# Tuning a minibinder against an FCP1 homology domain

The binder covers an acidic surface, built mostly from loops, on an FCP1 homology domain-containing protein from Gemmataceae. Aspartates and glutamates are spread across this site, with threonines and tryptophans among them.

Target sequence: MPLRVLALDLERTLISDANSVAPRPGLVKFLAFCHDRFERVVLFTTVEEADAQSALDQLVDRGQVPAELLAPLKCVTWTGEYKDLGFIADAVPEDVLLVDDDGGWVRPGQRDQWVAIAPWDGGPDRELLRVQQVLLERLGVSPI

Starting minibinder, 66 residues: MYIEITENASNGDSVKVLSYVDEEKGIRAEAYLSKDGKRYAIRYEGPEEDYWRVIKRMRRRVRNLR

Modelled complex:
């Protein structure tokens, strides 16, 4: 099965933003699912790595997410105007899925690898559960 | 249509480094960078629905200038 890497946007996808650092409903179960089903899970974010790490540390310090679910999440080093999946080390773009609330980050020619998610506005929602189901379908394990 | 204009401001410790205008949506955004490159500020005027899309892009472009 070629899909081996999951790239996750941070702000408005997993958390509110890097300043307020509120976890989206269902975040713990979603991260556990991601680590269970993908060989590697990375952050693909416009947030600088130090600030992203600070946000993850706050979630741990506040008891909101277990450290073992966040410690493996490393930020992709990238440049340019797109979240080009070619920046992900040791993988080809065809092996990667990207979850992002803003399709404008998706490089033309890589849109088949994009899993859209509604931007989180800080309220209750079930988008992480829906995306988990989409990821299962992409992995070929979801029942019809 | 996207138009990017970079100007140097002479006031204080920061310089305007990026400008973005979308006339149709009424968006105006500016980014300022401190002379030592360690601090930046982004000013945004426009619809709330476009705020994060614009801010994330300007924040990233400022990082590329540091």
């Amino acid at each position: 099965m070629p899909l081996r890497v999951l790239a996750l946007d941070l702000e408005r996808t997993l958390i509110s933003d890097a300043n307020s650092v509120a976890p989206r409903p269902g975040l713990v179960k979603f991260l556990a699912f991601c680590h269970d089903r993908f060989e590697r899970v990375v952050l693909f974010t416009t947030v600088e790595e130090a600030d992203a790490q600070s946000a993850l540390d706050q979630l741990v310090d506040r008891g909101q997410v277990p450290a073992e679910l966040l410690a493996p999440l490393k930020c992709v080093t990238w440049t340019g105007e797109y979240k080009d999946l070619g920046f992900i080390a040791d993988a080809v773009p065809e092996d990667v899925l990207l979850v992002d609330d803003d399709g404008g980050w998706v490089r033309p020619g890589q849109r088949d690898q994009w899993v859209a998610i509604a931007p989180w506005d800080g309220g209750p929602d079930r988008e992480l559960l829906r995306v988990q189901q989409v990821l299962l379908e992409r992995l070929g394990v979801s029942p019809i | 249509m996207y138009i990017e204009i970079t100007e140097n401001a002479s006031n204080g410790d920061s310089v305007k480094v990026l400008s973005y205008v979308d006339e149709e949506k009424g968006i105006r955004a500016e980014a300022y960078l401190s002379k030592d490159g360690k601090r930046y500020a982004i000013r945004y005027e426009g619809p709330e629905e476009d705020y994060w899309r614009v801010i994330k892009r300007m924040r990233r472009r400022v990082r590329n200038l540091r």

The binder meets this surface mainly through one helix. Its Trp52 rests against target Arg12 and Asp17, and its Arg60 lies against target Trp78 and Trp105. Binder Lys56, Arg57, Arg59, Arg61 and Arg66 form salt bridges with the target's acidic side chains.

All structures and effects on binding here are computational judgments from a prediction model, not measurements. Each mutant is made from the best design so far, the incumbent, and compared with it.

## 1. Arg53Asn and Arg66Tyr

This double mutant is inferior by the score and is set aside. On the helix, Asn53 sits against target Asp102, which Arg53 only grazes. At the binder's tail, Tyr66 gives up the salt bridge to target Glu48 and finds no steady replacement. That loss is a plausible cause, but the substitutions are not tested separately.

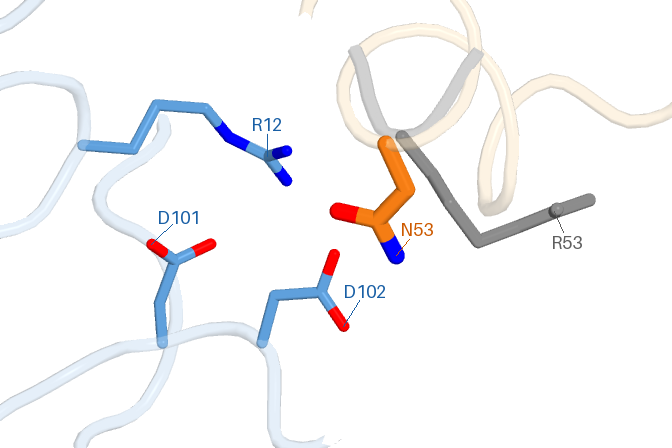
Arg53Asn, with the old side chain in gray, the new one in orange, and target Arg12, Asp101 and Asp102 in blue. Dashes in these pictures mark polar contacts in a single prediction; the text counts only contacts that most of the models share.

## 2. Arg59Asn

Arg59Asn is expected to give a much weaker binder. In the incumbent, this helix arginine forms a salt bridge with target Glu11 and a hydrogen bond with Thr46. Asparagine is shorter and neutral, so it probably cannot do the same work, and the mutant cannot be placed reliably on the target.

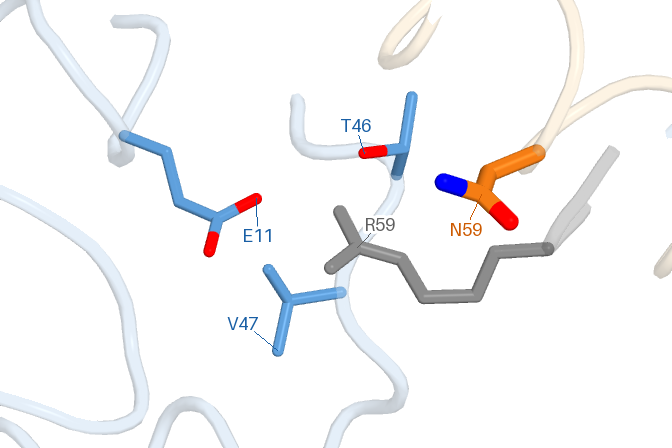
Arg59Asn beside target Glu11, Thr46 and Val47.

## 3. Arg59Glu

With Arg59Glu, the design is far inferior by the score. No dependable binding arrangement emerges. Reversing the charge would put a carboxylate near target Glu11, likely turning attraction into repulsion.

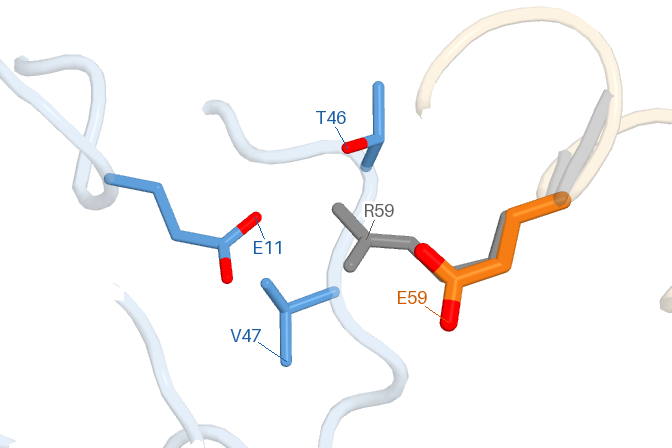
Arg59Glu laid onto the earlier design's pose, near target Glu11, Thr46 and Val47.

## 4. Lys56Asn

A much weaker binder is predicted for Lys56Asn. From the helix, lysine pairs with target Asp9 and Asp101 and donates a hydrogen bond to the Glu11 backbone. Asparagine presumably lacks the charge and reach for this acidic cluster, and the mutant's placement is uncertain.

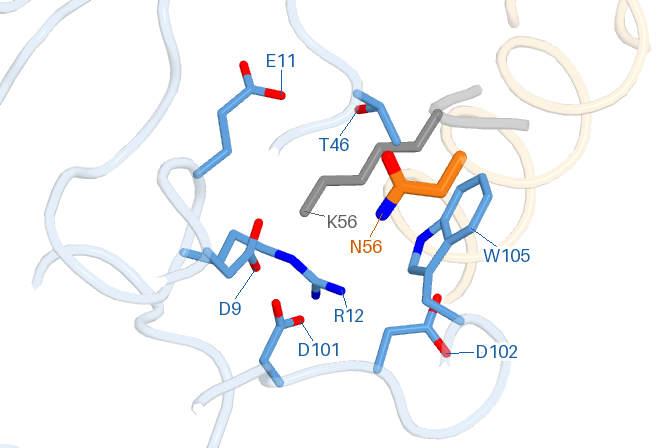
Lys56Asn among target residues including Asp9, Glu11 and Asp101.

## 5. Arg59Val

The Arg59Val mutant is far inferior by the score, so the starting design remains the incumbent. Valine's side chain cannot reproduce arginine's polar bonds to target Glu11 and Thr46, and its branching suits a helix poorly. Either could explain why the model finds no convincing complex.

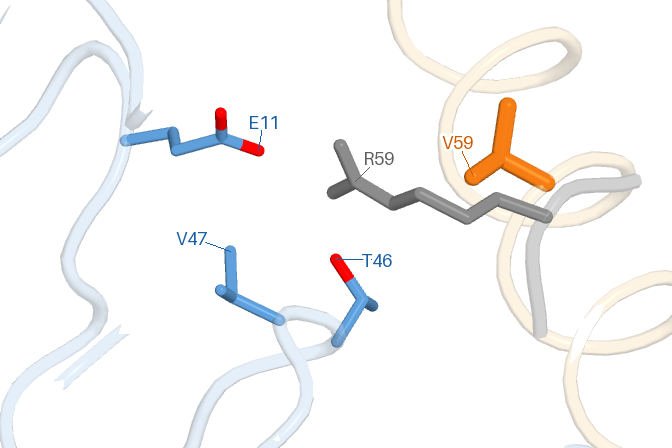
Arg59Val with target Glu11, Thr46 and Val47.

## 6. Glu4Lys

Glu4Lys is superior by the score and is carried forward. Position 4 lies on the binder's first strand, where neither residue touches the target steadily, so contacts do not explain the gain. A more positive overall charge may suit the acidic surface.

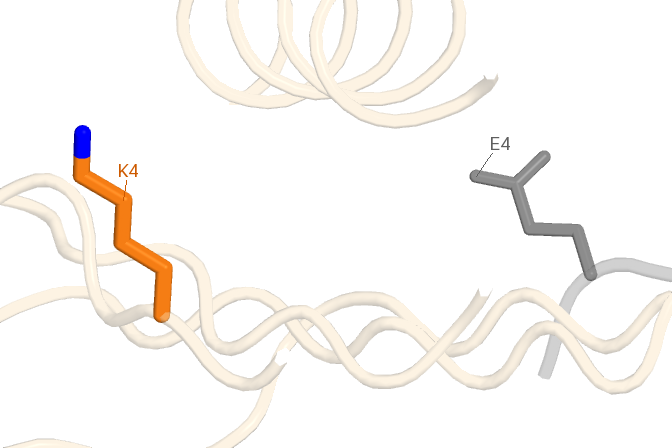
Glu4Lys, with the old binder laid onto the new pose and no target residue close enough to draw.

## 7. Trp52Glu

The substitution Trp52Glu is expected to make a much weaker binder. Tryptophan offers a broad ring to target Arg12 and Asp17, and with glutamate the binder has no well-defined position. Losing that surface probably hurts, as might a negative charge near Asp17.

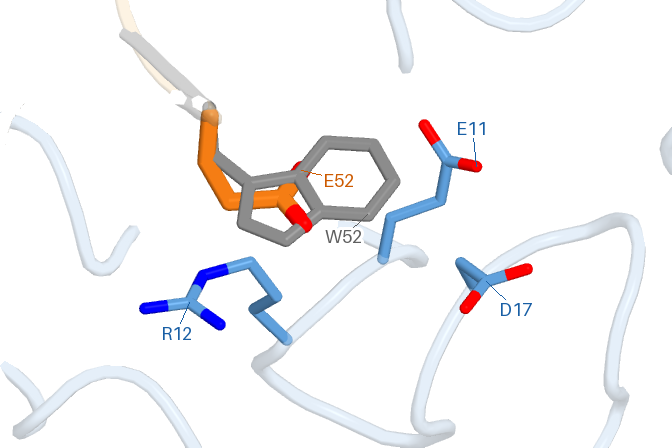
Trp52Glu laid onto the earlier design's pose, beside target Glu11, Arg12 and Asp17.

## 8. Lys4His and Arg53Asp

Together, Lys4His and Arg53Asp are far inferior by the score. In the incumbent, Lys4 has no steady target partner and Arg53 only brushes target Asp102, yet the mutant cannot be positioned with confidence. Reduced positive charge or repulsion from Asp102 may be responsible, and neither substitution can be singled out.

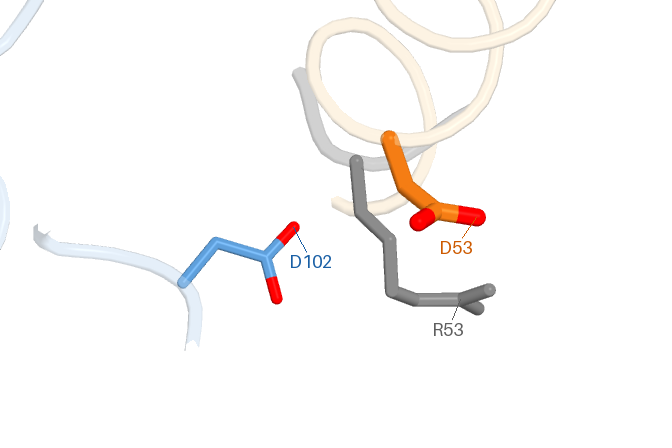
Arg53Asp next to target Asp102.

## 9. Arg60Phe

Arg60Phe is about level with the incumbent by the score and is not kept. The helix arginine lies against target Trp78 and Trp105 and hydrogen-bonds to the backbone of Trp78 and Gly80. Phenylalanine loses those bonds but keeps the tryptophan contacts and adds target Thr46 and Thr79. Elsewhere, binder Lys56 gains packing against target Glu11, and binder Arg63 bonds to the target's Val47 backbone. Gains and losses appear to cancel.

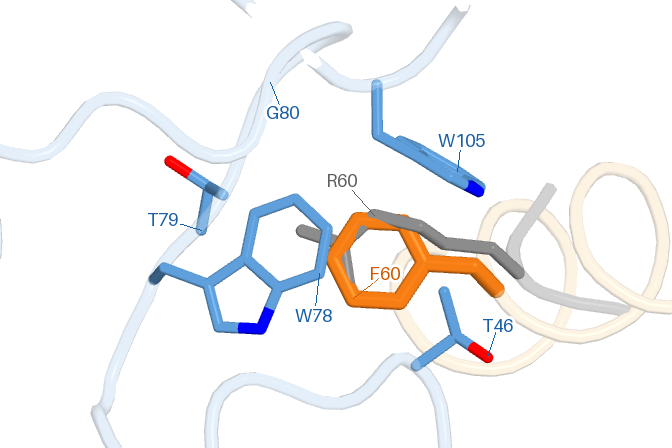
Arg60Phe amid target Thr46, Trp78, Thr79, Gly80 and Trp105.

## 10. Trp52Asn

For Trp52Asn, the expectation is a much weaker binder. The modelled complex is unreliable, as it is with glutamate here. Since asparagine is neutral, the shared problem is probably the loss of the large ring against target Arg12 and Asp17.

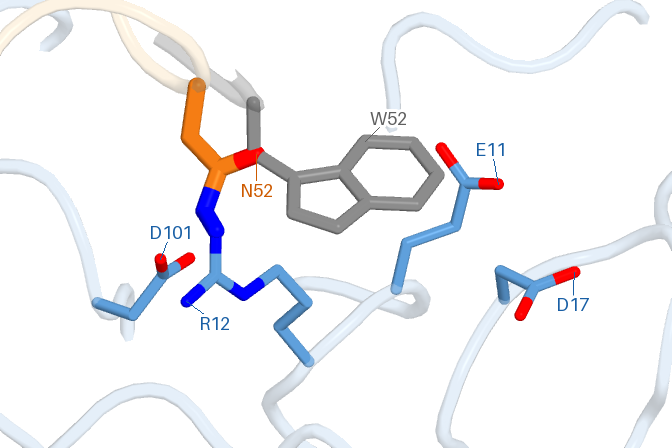
Trp52Asn near target Glu11, Arg12, Asp17 and Asp101.

## 11. Arg57Leu and Arg59Asn

Combining Arg57Leu with Arg59Asn gives a design that is far inferior by the score, with no trustworthy placement. In the incumbent, Arg57 pairs with target Asp102 and leans on Trp105, while Arg59 engages target Glu11 and Thr46. Arg59Asn alone causes a large drop in mutant 2, so this result says little about Leu57.

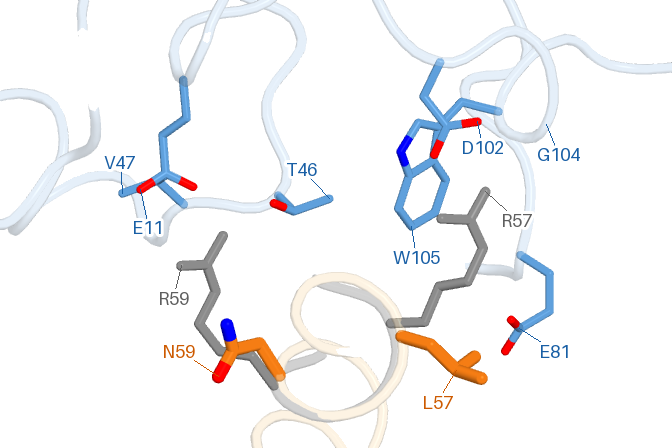
Arg57Leu and Arg59Asn laid onto the earlier design's pose, with target residues including Glu11, Thr46, Asp102 and Trp105.

## 12. Arg60Met

The Arg60Met mutant is expected to be a stronger binder and becomes the incumbent. Methionine gives up arginine's hydrogen bonds to the target backbone, keeps Trp78 and Trp105, and reaches Thr46. Binder Lys56 and Arg59 also settle against that threonine. A flexible, nonpolar chain may fit this aromatic patch more closely than either charged arginine or rigid phenylalanine.

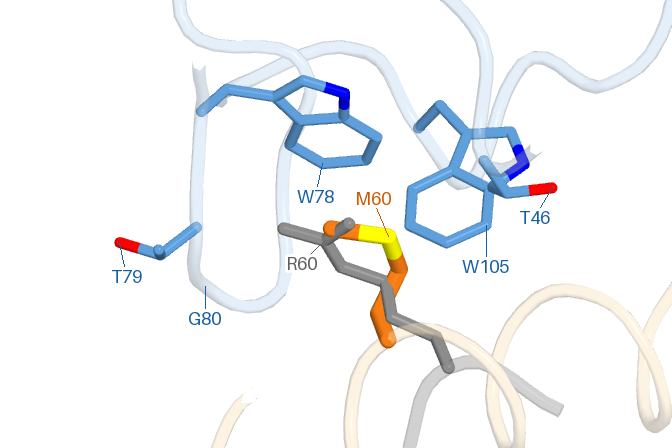
Arg60Met with target Thr46, Trp78, Thr79, Gly80 and Trp105.

## 13. Glu7Asp

Glu7Asp leaves predicted binding essentially unchanged, and the incumbent stays. From a binder loop, Glu7 makes only glancing contact with target Asn19, and the shorter aspartate has no lasting contact. With the charge preserved, little seems to be at stake.

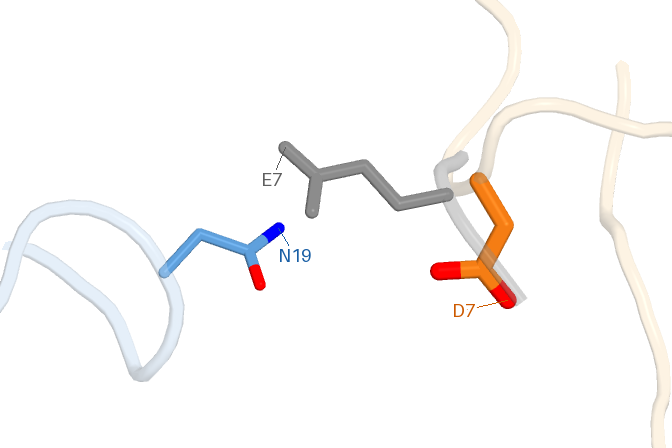
Glu7Asp near target Asn19.

## 14. Met60Leu

By the score, Met60Leu is far inferior. Leucine still meets target Trp78 and Trp105 but misses Thr46. Binder Lys56 also loses Thr46, and binder Arg61 loses its salt bridge to target Glu81, although binder Arg59 gains contact with target Val47.

Hydrophobicity alone seems insufficient here. Leucine has neither the Thr46 contact of methionine and phenylalanine nor the hydrogen bonds of arginine, which may account for the drop.

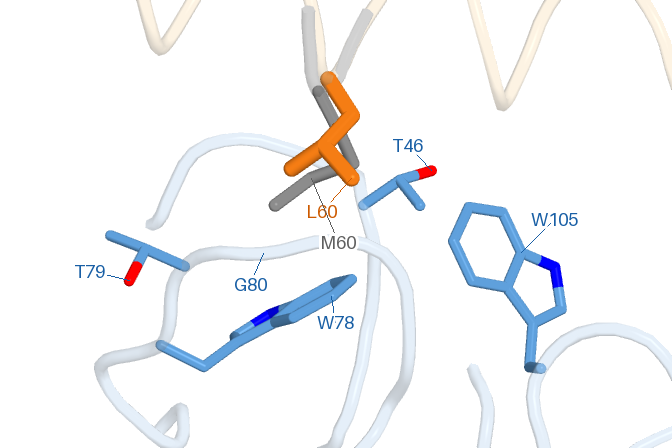
Met60Leu beside target Thr46, Trp78, Thr79, Gly80 and Trp105.

## 15. Ile5Pro and Tyr40Ile

The pair Ile5Pro and Tyr40Ile is superior by the score, and both substitutions join the incumbent. Position 5, on the first strand, has no steady target contact before or after. On the fourth strand, Tyr40 only skims target Glu48, whereas Ile40 rests against it and hydrogen-bonds through its own backbone to target Asp51. Neighbouring binder Arg39 now lies against target Ala50 and Asp51 and forms a salt bridge with the latter.

In exchange, binder Lys56 loses its bonds to target Asp9 and the Glu11 backbone, and binder Arg61 parts from target Glu81. The new foothold plausibly outweighs these losses, but neither substitution can take sole credit.

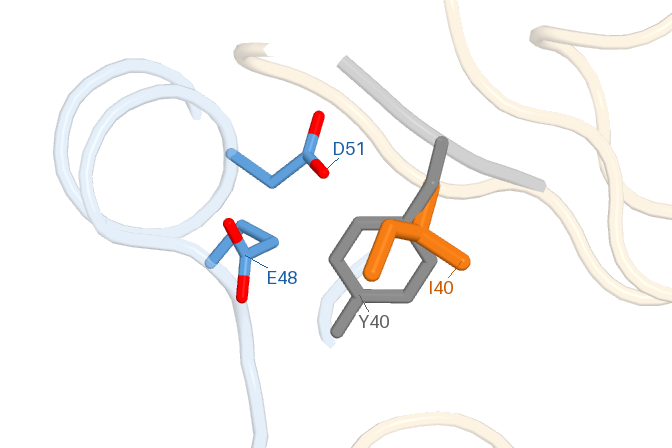
Tyr40Ile near target Glu48 and Asp51, with the old binder laid onto the new pose.

## 16. Trp52Lys and Arg59Asp

A much weaker binder is expected from Trp52Lys with Arg59Asp. The incumbent's Trp52 covers target Glu11, Arg12 and Asp17, while its Arg59 bonds to Glu11 and Thr46 and touches Val47. The mutant's position cannot be established. Earlier single substitutions suggest that both sites are sensitive, so either change could be enough.

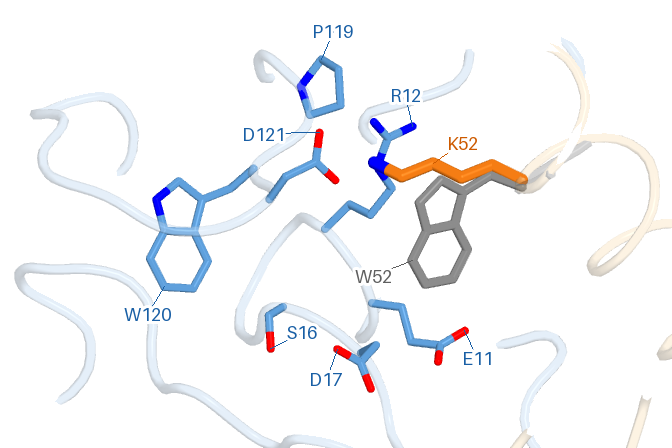
Trp52Lys laid onto the earlier design's pose, with target residues including Glu11, Arg12 and Asp17.

## 17. Lys56Phe

Lys56Phe is far inferior by the score and is discarded. The incumbent's lysine lies against target Thr46 and retains its salt bridge to Asp101. Phenylalanine yields no credible bound arrangement, probably because a bulky, neutral ring cannot satisfy the nearby carboxylates.

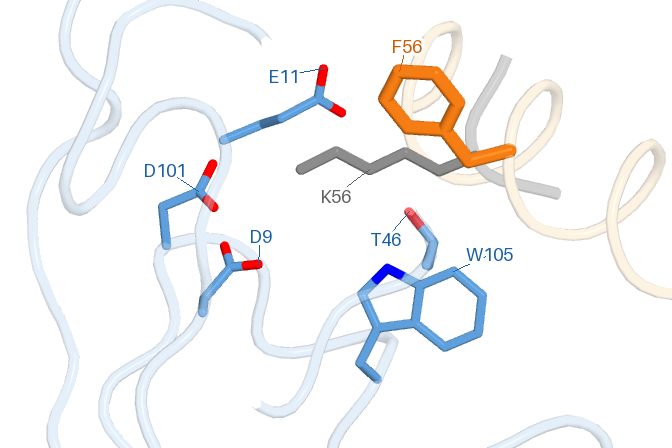
Lys56Phe among target Asp9, Glu11, Thr46, Asp101 and Trp105.

## The resulting design

The best design carries Glu4Lys, Ile5Pro, Tyr40Ile and Arg60Met. It is expected to be a much stronger binder than the starting design, and its interface is predicted with confidence.

Final sequence: MYIKPTENASNGDSVKVLSYVDEEKGIRAEAYLSKDGKRIAIRYEGPEEDYWRVIKRMRMRVRNLR

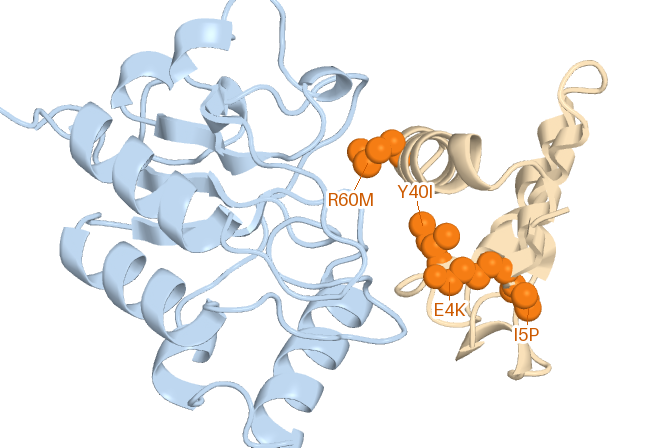
The final complex, with the target in pale blue, the binder in pale orange, and side chains that differ from the start as orange spheres.

## What this target wants from a binder

The predictions favor a helix with a large aromatic residue at one end and long, positive side chains along it. Binder Trp52 covers target Glu11, Arg12 and Asp17, binder Lys56 pairs with Asp101, and binder Arg59 engages Glu11 and Thr46. No tested replacement at these positions is tolerated. At position 60, the preferred residue is methionine, which reaches target Thr46 as well as Trp78 and Trp105.

Around this core, the favored model places binder Arg39 and Ile40 against the target stretch from Glu48 to Ser54. Binder Arg63 and Arg66 pair with target Glu48, and binder Asn64 bonds to the target's Gly80 backbone, though none of these is tested alone. Lysine is preferred to glutamate at position 4, away from the interface.

The predictions argue against replacing Trp52 with a polar residue, removing the positive charge at 56 or 59, or putting leucine at 60. They also suggest keeping acidic side chains off the helix face that meets this acidic target.